The target is a bacterial toxin YdaT domain-containing protein from Enterobacteriaceae, possibly just one domain of it. Its site is a largely hydrophobic, helical surface with charged residues at the edges.

Target sequence: MFAHQSVSRKTDCDISHEDIRCAVRGWAASEGGQEAVAIMIVNAWKAHGSAGLKLPDDTARQKQKIFRWLDGDSPRYREYIRILTPAILDVLPVEFRNRVIAPDLKMLLVTTGMKETSEAIQAVAMDAPEHQKLKEISEGIISMFRLDPSLISPLMDMVTMTLGIV

Starting design, a 69-residue minibinder: MEEREERRRRARETLLRFLEKQQEYKEAIQEAYLYKNYDGDGGEKLDELIQQYLRDMIEAFKAAFELLR

Structure prediction before any mutation:
């Protein structure tokens, strides 16, 4: 279901063959093996209409071809994987899919988060004016939420403890 | 009173130590990102480094809040 415009734009131009290789190989190593992964990819490809490729009916041969294409660097193998990419993205577990779709976003969030937290820590460590300390701390907290939303509970605990002391 | 001053001193030391380690984290994370495709667990190493950084950052923010109290 990644044919929506926002996902399709990202899928069309920015997907690296190497990122797809790493994600699919990591998935196969963490779950069921290469043949199970290939079966899921082929089933999704059939659901997309079976266009652009000829794959054998035999699942072991399907696996051999898909992983040969993943590991290859030829323009032909890259094109075969590009054709499979929508199906691959449909079945990749979310942790591996995120490595493919948003690798630059993750590094942007990490880099931005490091900058904002360093500024917050420096403002407090150097005893900057109170308004500046509060501004920088707020920006640091926001950057941590953007990087990892699961941090909401420990960050809320810290805010609550500070307000309860003041 | 003296216990509060000692907690604040330790908090400041924690902040300064975190700032000193920040460049080390930045370089390690950037290197893991550049090489994430060169072996089968490159993305896993990147995720582990990011999680280590986040844990240290949370402790630094706890120390920062101690100085704001």
């Amino acid at each position: 279901m990644f044919a929506h415009q926002s996902v399709s734009r990202k899928t069309d131009c920015d997907i690296s063959h190497e990122d797809i290789r790493c994600a699919v190989r990591g998935w196969a190593a963490s779950e069921g093996g290469q043949e199970a992964v290939a079966i899921m990819i082929v089933n999704a490809w059939k659901a997309h209409g079976s266009a652009g490729l000829k794959l054998p009916d035999d699942t072991a041969r399907q696996k051999q071809k898909i992983f040969r294409w993943l590991d290859g660097d030829s323009p032909r193998y890259r094109e075969y994987i590009r054709i499979l990419t929508p199906a691959i993205l449909d079945v990749l577990p979310v942790e591996f899919r995120n490595r493919v779709i948003a690798p630059d976003l993750k590094m942007l969030l990490v880099t931005t988060g490091m900058k904002e937290t360093s500024e917050a820590i420096q403002a407090v460590a150097m005893d900057a004016p109170e308004h500046q300390k509060l501004k920088e701390i707020s920006e640091g907290i926001i950057s941590m939420f953007r990087l990892d939303p699961s941090l909401i509970s420990p960050l809320m605990d810290m805010v609550t403890m500070t307000l309860g002391i003041v | 009173m003296e216990e509060r001053e000692e907690r604040r001193r330790r908090a400041r030391e924690t902040l300064l130590r975190f700032l000193e380690k920040q460049q080390e984290y930045k370089e390690a994370i950037q290197e893991a990102y550049l090489y994430k495709n060169y072996d089968g667990d490159g993305g896993e190493k990147l995720d582990e480094l990011i999680q280590q950084y986040l844990r240290d950052m949370i402790e630094a923010f706890k120390a920062a809040f101690e100085l704001l109290r």

The binder meets the site with two helices. All structures and outcomes here come from computation, and none has been measured. Each step alters the working design, the best binder so far, and replacements always refer to binder residues.

## Step 1: Position 61

What does F61M do in the second helix?

Prediction: The calculation disfavors it, so F61 stays. The ring sits in a pocket that includes target T117, I137, G140, I141, M144 and M158. Methionine keeps only M158, suggesting that a slim, flexible chain fills this space poorly.

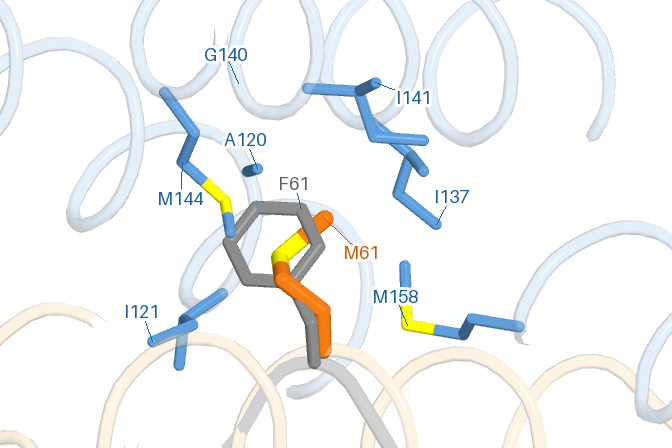
F61M, old side chain gray and new orange, with target residues including I137, M144 and M158 in blue. In every panel, a dashed line is a polar contact in that particular model; some don't hold up in repeat predictions, and the text doesn't count them.

## Step 2: Position 61

How does F61Y fare in the same pocket?

Prediction: The modelled interaction gets stronger, and Y61 joins the working design. Tyrosine retains target T117, G140, I141 and M158, gives up A120, I137 and M144, and reaches L155. Its hydroxyl may seat the ring differently.

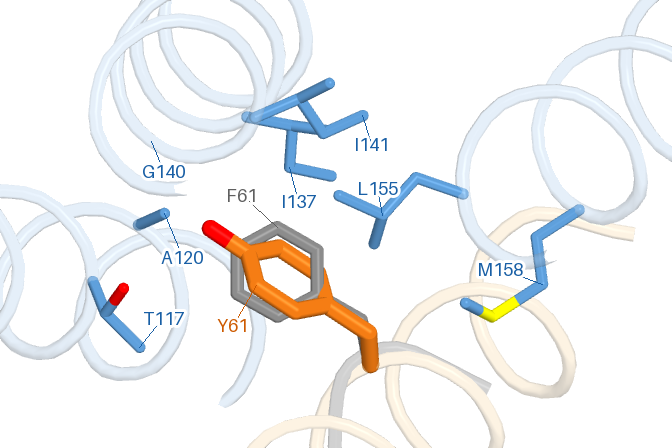
F61Y with target T117, G140, I141, L155 and M158.

## Step 3: Positions 16, 18 and 68

What follows from combining L16F and F18L in the first helix with L68F in the second?

Prediction: The set is predicted to destabilize the complex and is dropped. F16 settles against target A125 and F68 adds L134, but L18 loses the ring's hold on T117 and I121. That loss may outweigh the gains, though it is not tested alone.

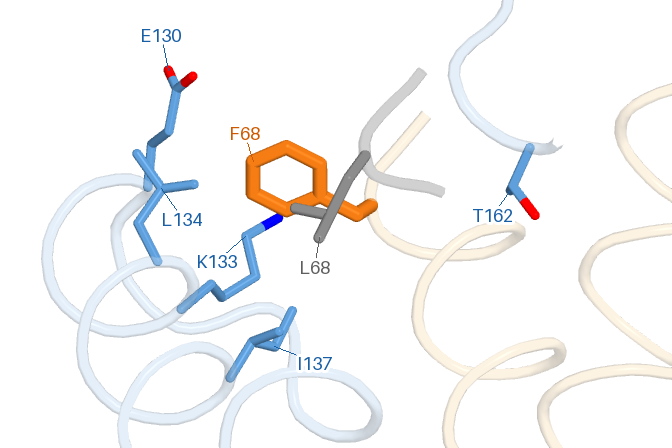
L68F with target K133, L134 and I137.

## Step 4: Position 53

Does Y53W, in the second helix, make a difference?

Prediction: The modelled interaction is about as strong as before, so Y53 remains. The larger ring keeps target M114 and adds G113 and L147. Meanwhile binder F18 loses target T117 and binder A60 loses target I121, perhaps cancelling the gain.

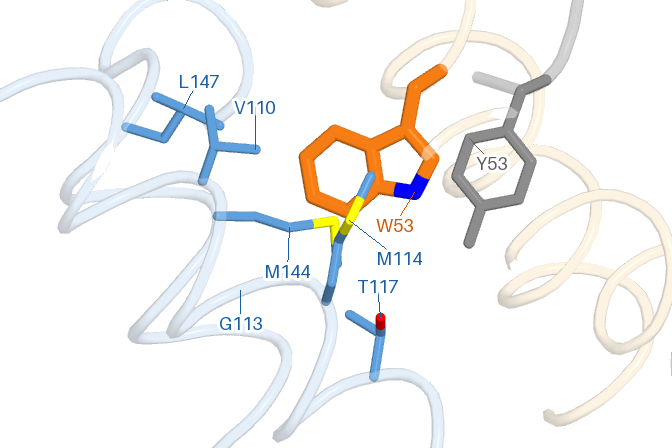
Y53W with target G113, M114 and L147.

## Step 5: Positions 54, 60 and 61

How do L54K, A60W and Y61W act together?

Prediction: They are strongly disfavored by the calculation and discarded. K54 forms a salt bridge with target D148 and W61 fills the pocket, but W60 only grazes I121, which alanine fits against. The first helix also loses contacts, so the added bulk may disturb the fit of both helices.

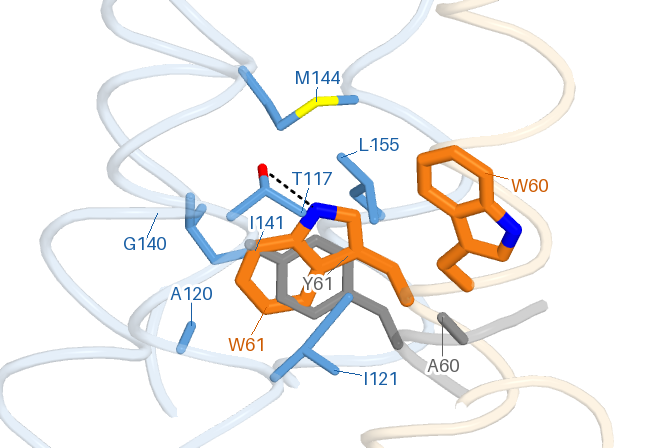
Y61W and A60W with target T117, I121, I141 and M144.

## Step 6: Position 18

What happens with F18Y, which adds just a hydroxyl?

Prediction: The modelled interaction gets far weaker, and F18 stays. Phenylalanine lies against target T117 and I121, whereas the tyrosine variant cannot be placed reliably. The hydroxyl may lack room or a hydrogen-bond partner.

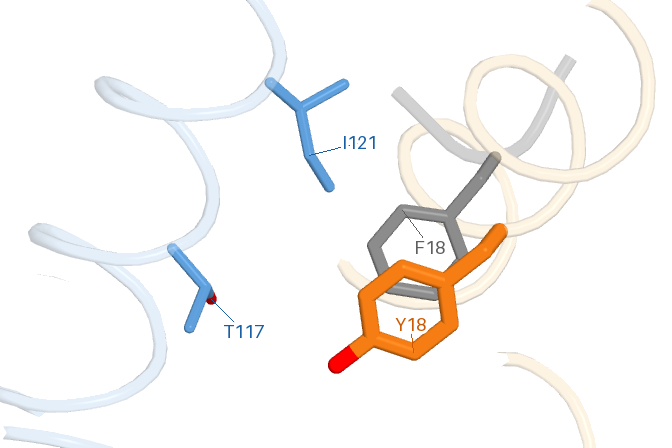
F18Y with target T117 and I121.

## Step 7: Position 12

What is the effect of R12H in the first helix?

Prediction: It is predicted to destabilize the complex greatly, so R12 is retained. Arginine hydrogen-bonds to the backbone of target A125. Histidine still touches A125 but loses the bond, probably for lack of reach, and binder L15 slips off target V124 and A125.

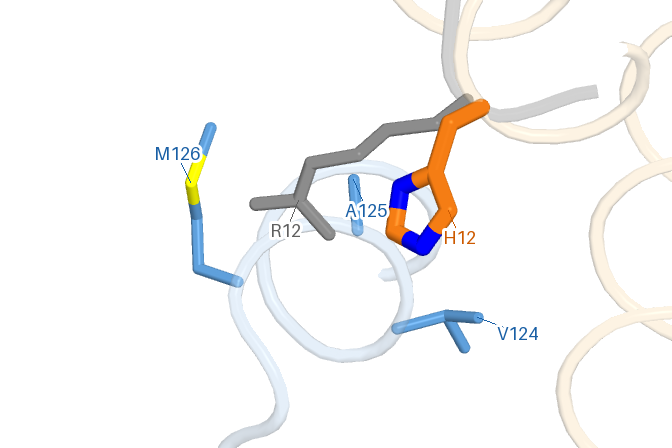
R12H with target V124, A125 and M126.

## Step 8: Position 16

How does L16F perform by itself?

Prediction: The calculation favors it, and it is carried forward. Leucine only brushes target A125, while phenylalanine rests on both A125 and M126, plausibly covering more hydrophobic surface.

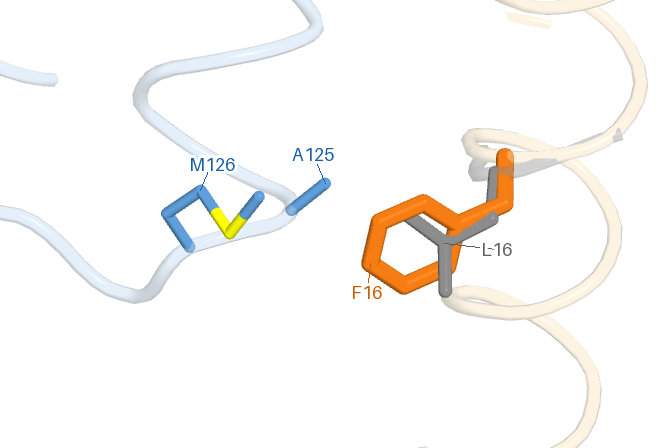
L16F with target A125 and M126.

## Step 9: Positions 37, 53 and 57

What comes of N37R, Y53W and M57A together?

Prediction: This combination is predicted to stabilize the complex, and all three enter the working design. Position 53 extends from target M114 to G113, T117 and M144, while A57 keeps methionine's contact with M144. R37, previously out of contact, just skims target D104. Since Y53W alone was neutral, its smaller neighbor may be giving it room.

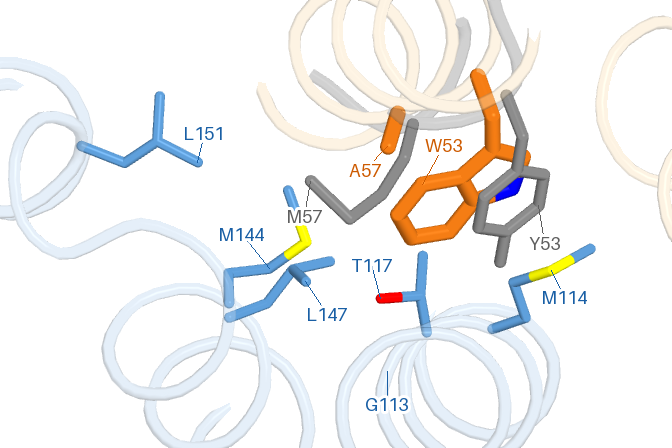
Y53W and M57A with target G113, M114, T117 and M144.

## Step 10: Position 57

What if A57M restores the methionine?

Prediction: The modelled interaction weakens, so A57 stays. M57 keeps target M144 and gains T117, but binder W53 loses that same threonine. The two side chains appear to compete for space, which supports alanine beside tryptophan.

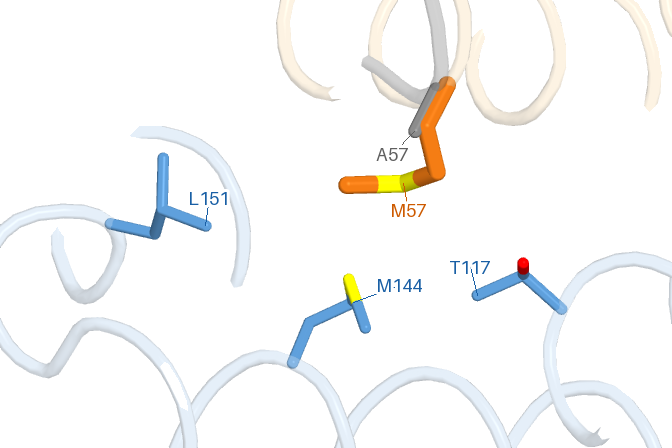
A57M with target T117, M144 and L151.

## Step 11: Position 16

What does the reversal F16L do in this setting?

Prediction: The calculation has no clear preference, and F16 remains. Leucine loses target M126 and hardly reaches A125. The ring's earlier benefit seems to depend on the rest of the binder, though the contacts do not show why.

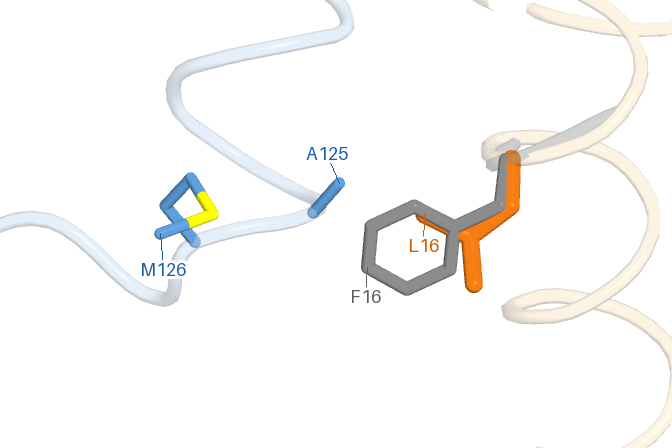
F16L with target A125 and M126.

## Step 12: Position 23

Does adding a negative charge with Q23E matter?

Prediction: Predicted stability is essentially unchanged, and Q23 stays. Neither side chain has a lasting contact with the target, which likely explains the indifference.

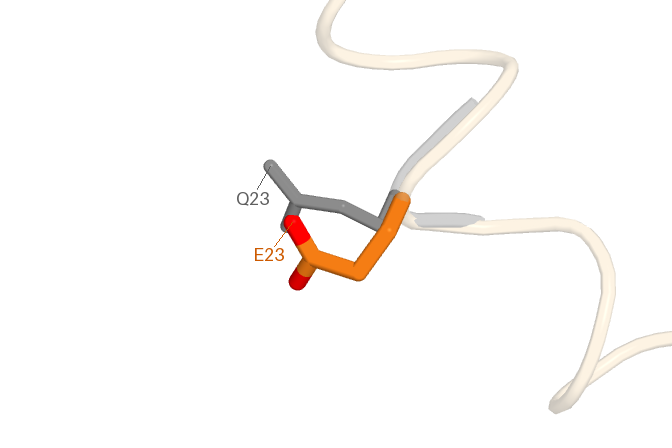
Q23E, with no target residue near enough to draw.

## Step 13: Positions 16, 50 and 64

How does the binder respond to F16L, I50W and A64Y?

Prediction: The calculation heavily disfavors the trio, which is set aside. No dependable binding arrangement emerges. I50 normally meets target V110, and A64 meets V124. Because F16L alone is neutral, crowding by one or both new rings is the likelier cause.

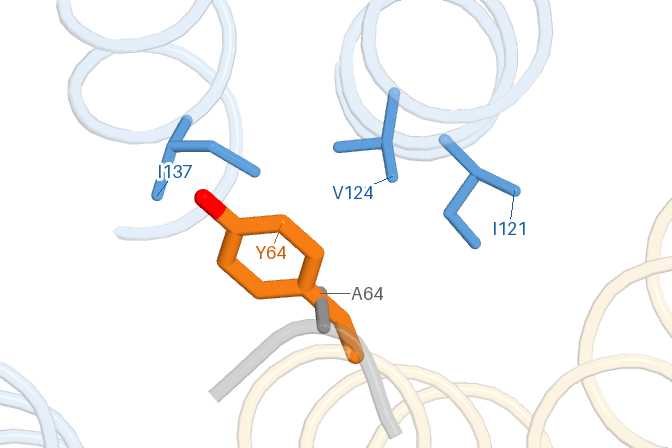
A64Y with target I121, V124 and I137.

## Step 14: Positions 29, 37 and 46

Where do I29V, R37S and L46F lead?

Prediction: The modelled interaction holds about level, and none is adopted. V29 keeps target M114 and adds M107, F46 keeps M107 and adds K106, and S37 gives up a marginal contact with D104. This end of the interface seems fairly tolerant.

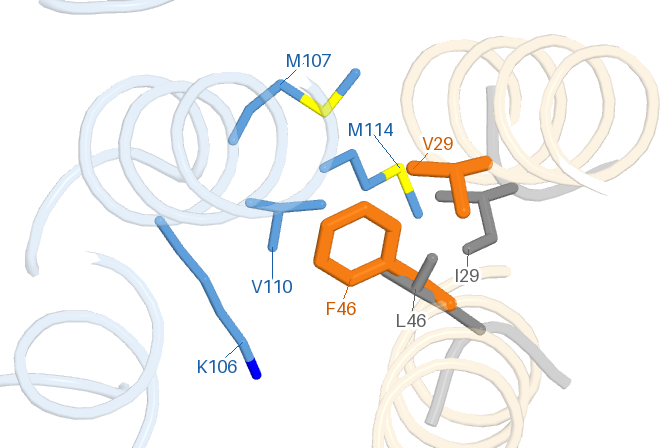
I29V and L46F with target K106, M107, V110 and M114.

## Step 15: Position 54

What does the small, polar replacement L54S bring?

Prediction: It is neither favored nor disfavored by the calculation, so L54 remains. Leucine leans on target M144 and L147, which serine scarcely reaches. Those contacts apparently contribute little.

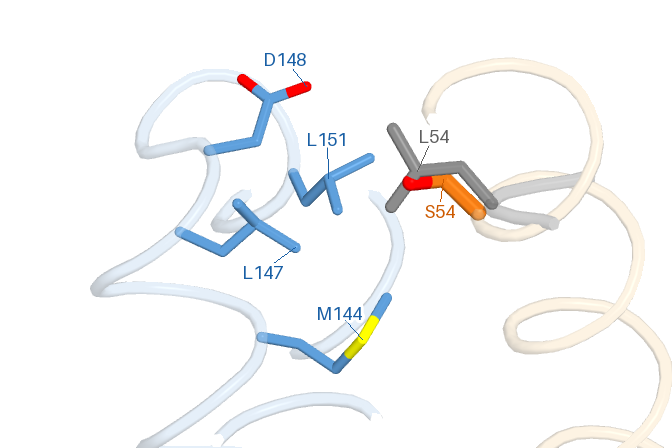
L54S with target M144, L147, D148 and L151.

## Step 16: Positions 16, 67 and 68

What results when F16L accompanies L67N and L68T, near the binder's C-terminus?

Prediction: A large destabilization of the complex is predicted, and the working design stands. L67 and L68 cover target V124, with L68 also meeting K133 and I137. All three replaced positions lose contact and the binder shifts. The polar pair probably removes a hydrophobic anchor.

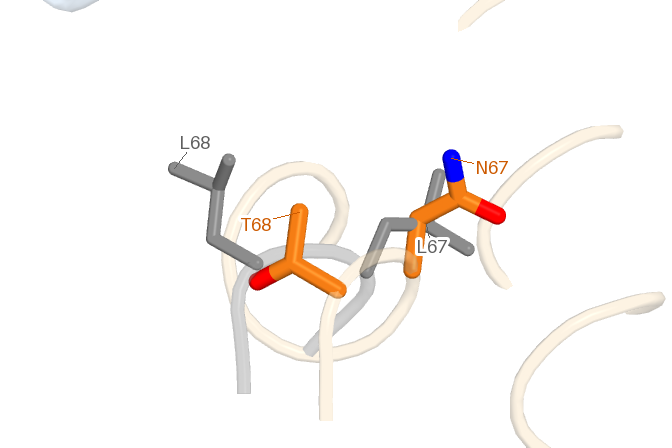
L68T and L67N, with the old binder overlaid on the new pose and no target residue near enough to draw.

## Step 17: Position 60

How does A60Y play out in the second helix?

Prediction: The modelled interaction becomes much weaker, so A60 is kept. Alanine fits against target I121, but tyrosine finds no lasting contact. Binder Q22 gains hydrogen bonds while F16, L19 and I29 lose contacts. As with W60 earlier, a ring seems too large here.

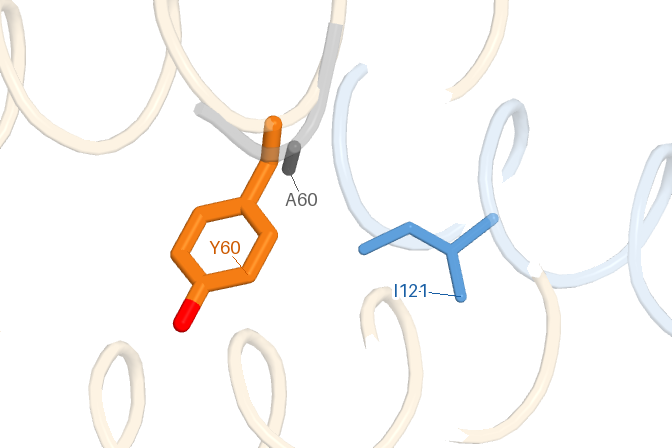
A60Y with target I121.

## Step 18: Positions 40, 57 and 68

What is the outcome of G40Y, in the binder's loop, with A57K and L68M?

Prediction: The set is sharply disfavored by the calculation and is not kept. The model gives no trustworthy placement. G40 had lain lightly against target E18, A57 against M144, and L68 against V124, K133 and I137. A long, charged lysine beside W53 is one plausible problem, but the effects cannot be separated.

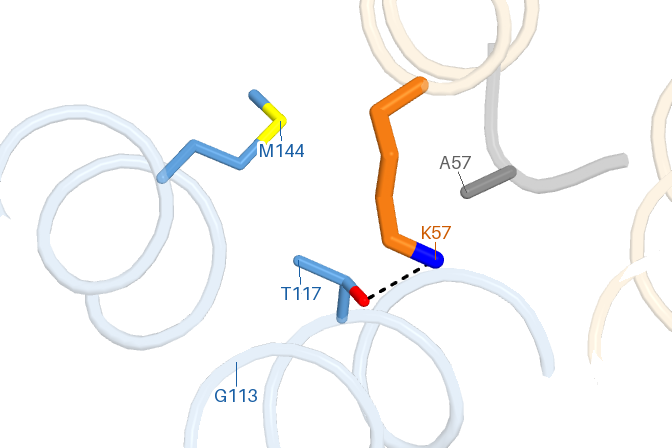
A57K with target G113, T117 and M144.

## What the target wants

The best design overall comes from step 9 and carries L16F, N37R, Y53W, M57A and F61Y. Its interface is confidently modelled, and its predicted binding is far stronger than at the start.

Final design: MEEREERRRRARETLFRFLEKQQEYKEAIQEAYLYKRYDGDGGEKLDELIQQWLRDAIEAYKAAFELLR

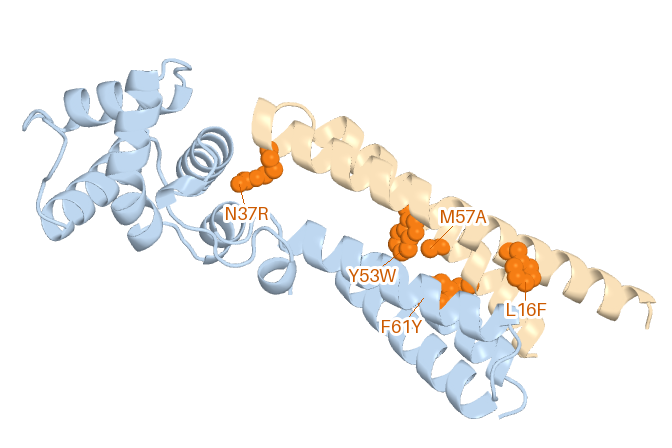
The final complex, target pale blue and binder pale orange, with side chains that differ from the start as orange spheres.

The predictions favor tyrosine at binder position 61. In the final model its ring sits among target I137, I141, M144 and M158, and it hydrogen-bonds to T117 and the backbone of G140. They also favor F18 against target T117 and I121, R12 reaching the backbone of target A125, and W53 paired with a small A57 near target M144. F16 helps in one setting and is dispensable in another.

Binder position 60 does best as alanine. Evidence from combined replacements also suggests keeping A64 small, I50 modest in size, and L67 and L68 hydrophobic. Salt bridges from binder K36 and D47 to target D19 and K106 are present at both start and finish, though untested. Positions 23 and 54 tolerate the single replacements tried, as do 29, 37 and 46 together.

The calculations argue against methionine at 61, tyrosine or probably leucine at 18, histidine at 12, rings at 60, and a long side chain at 57 beside tryptophan. Added contacts do not ensure stronger predicted binding, especially when neighboring residues lose theirs.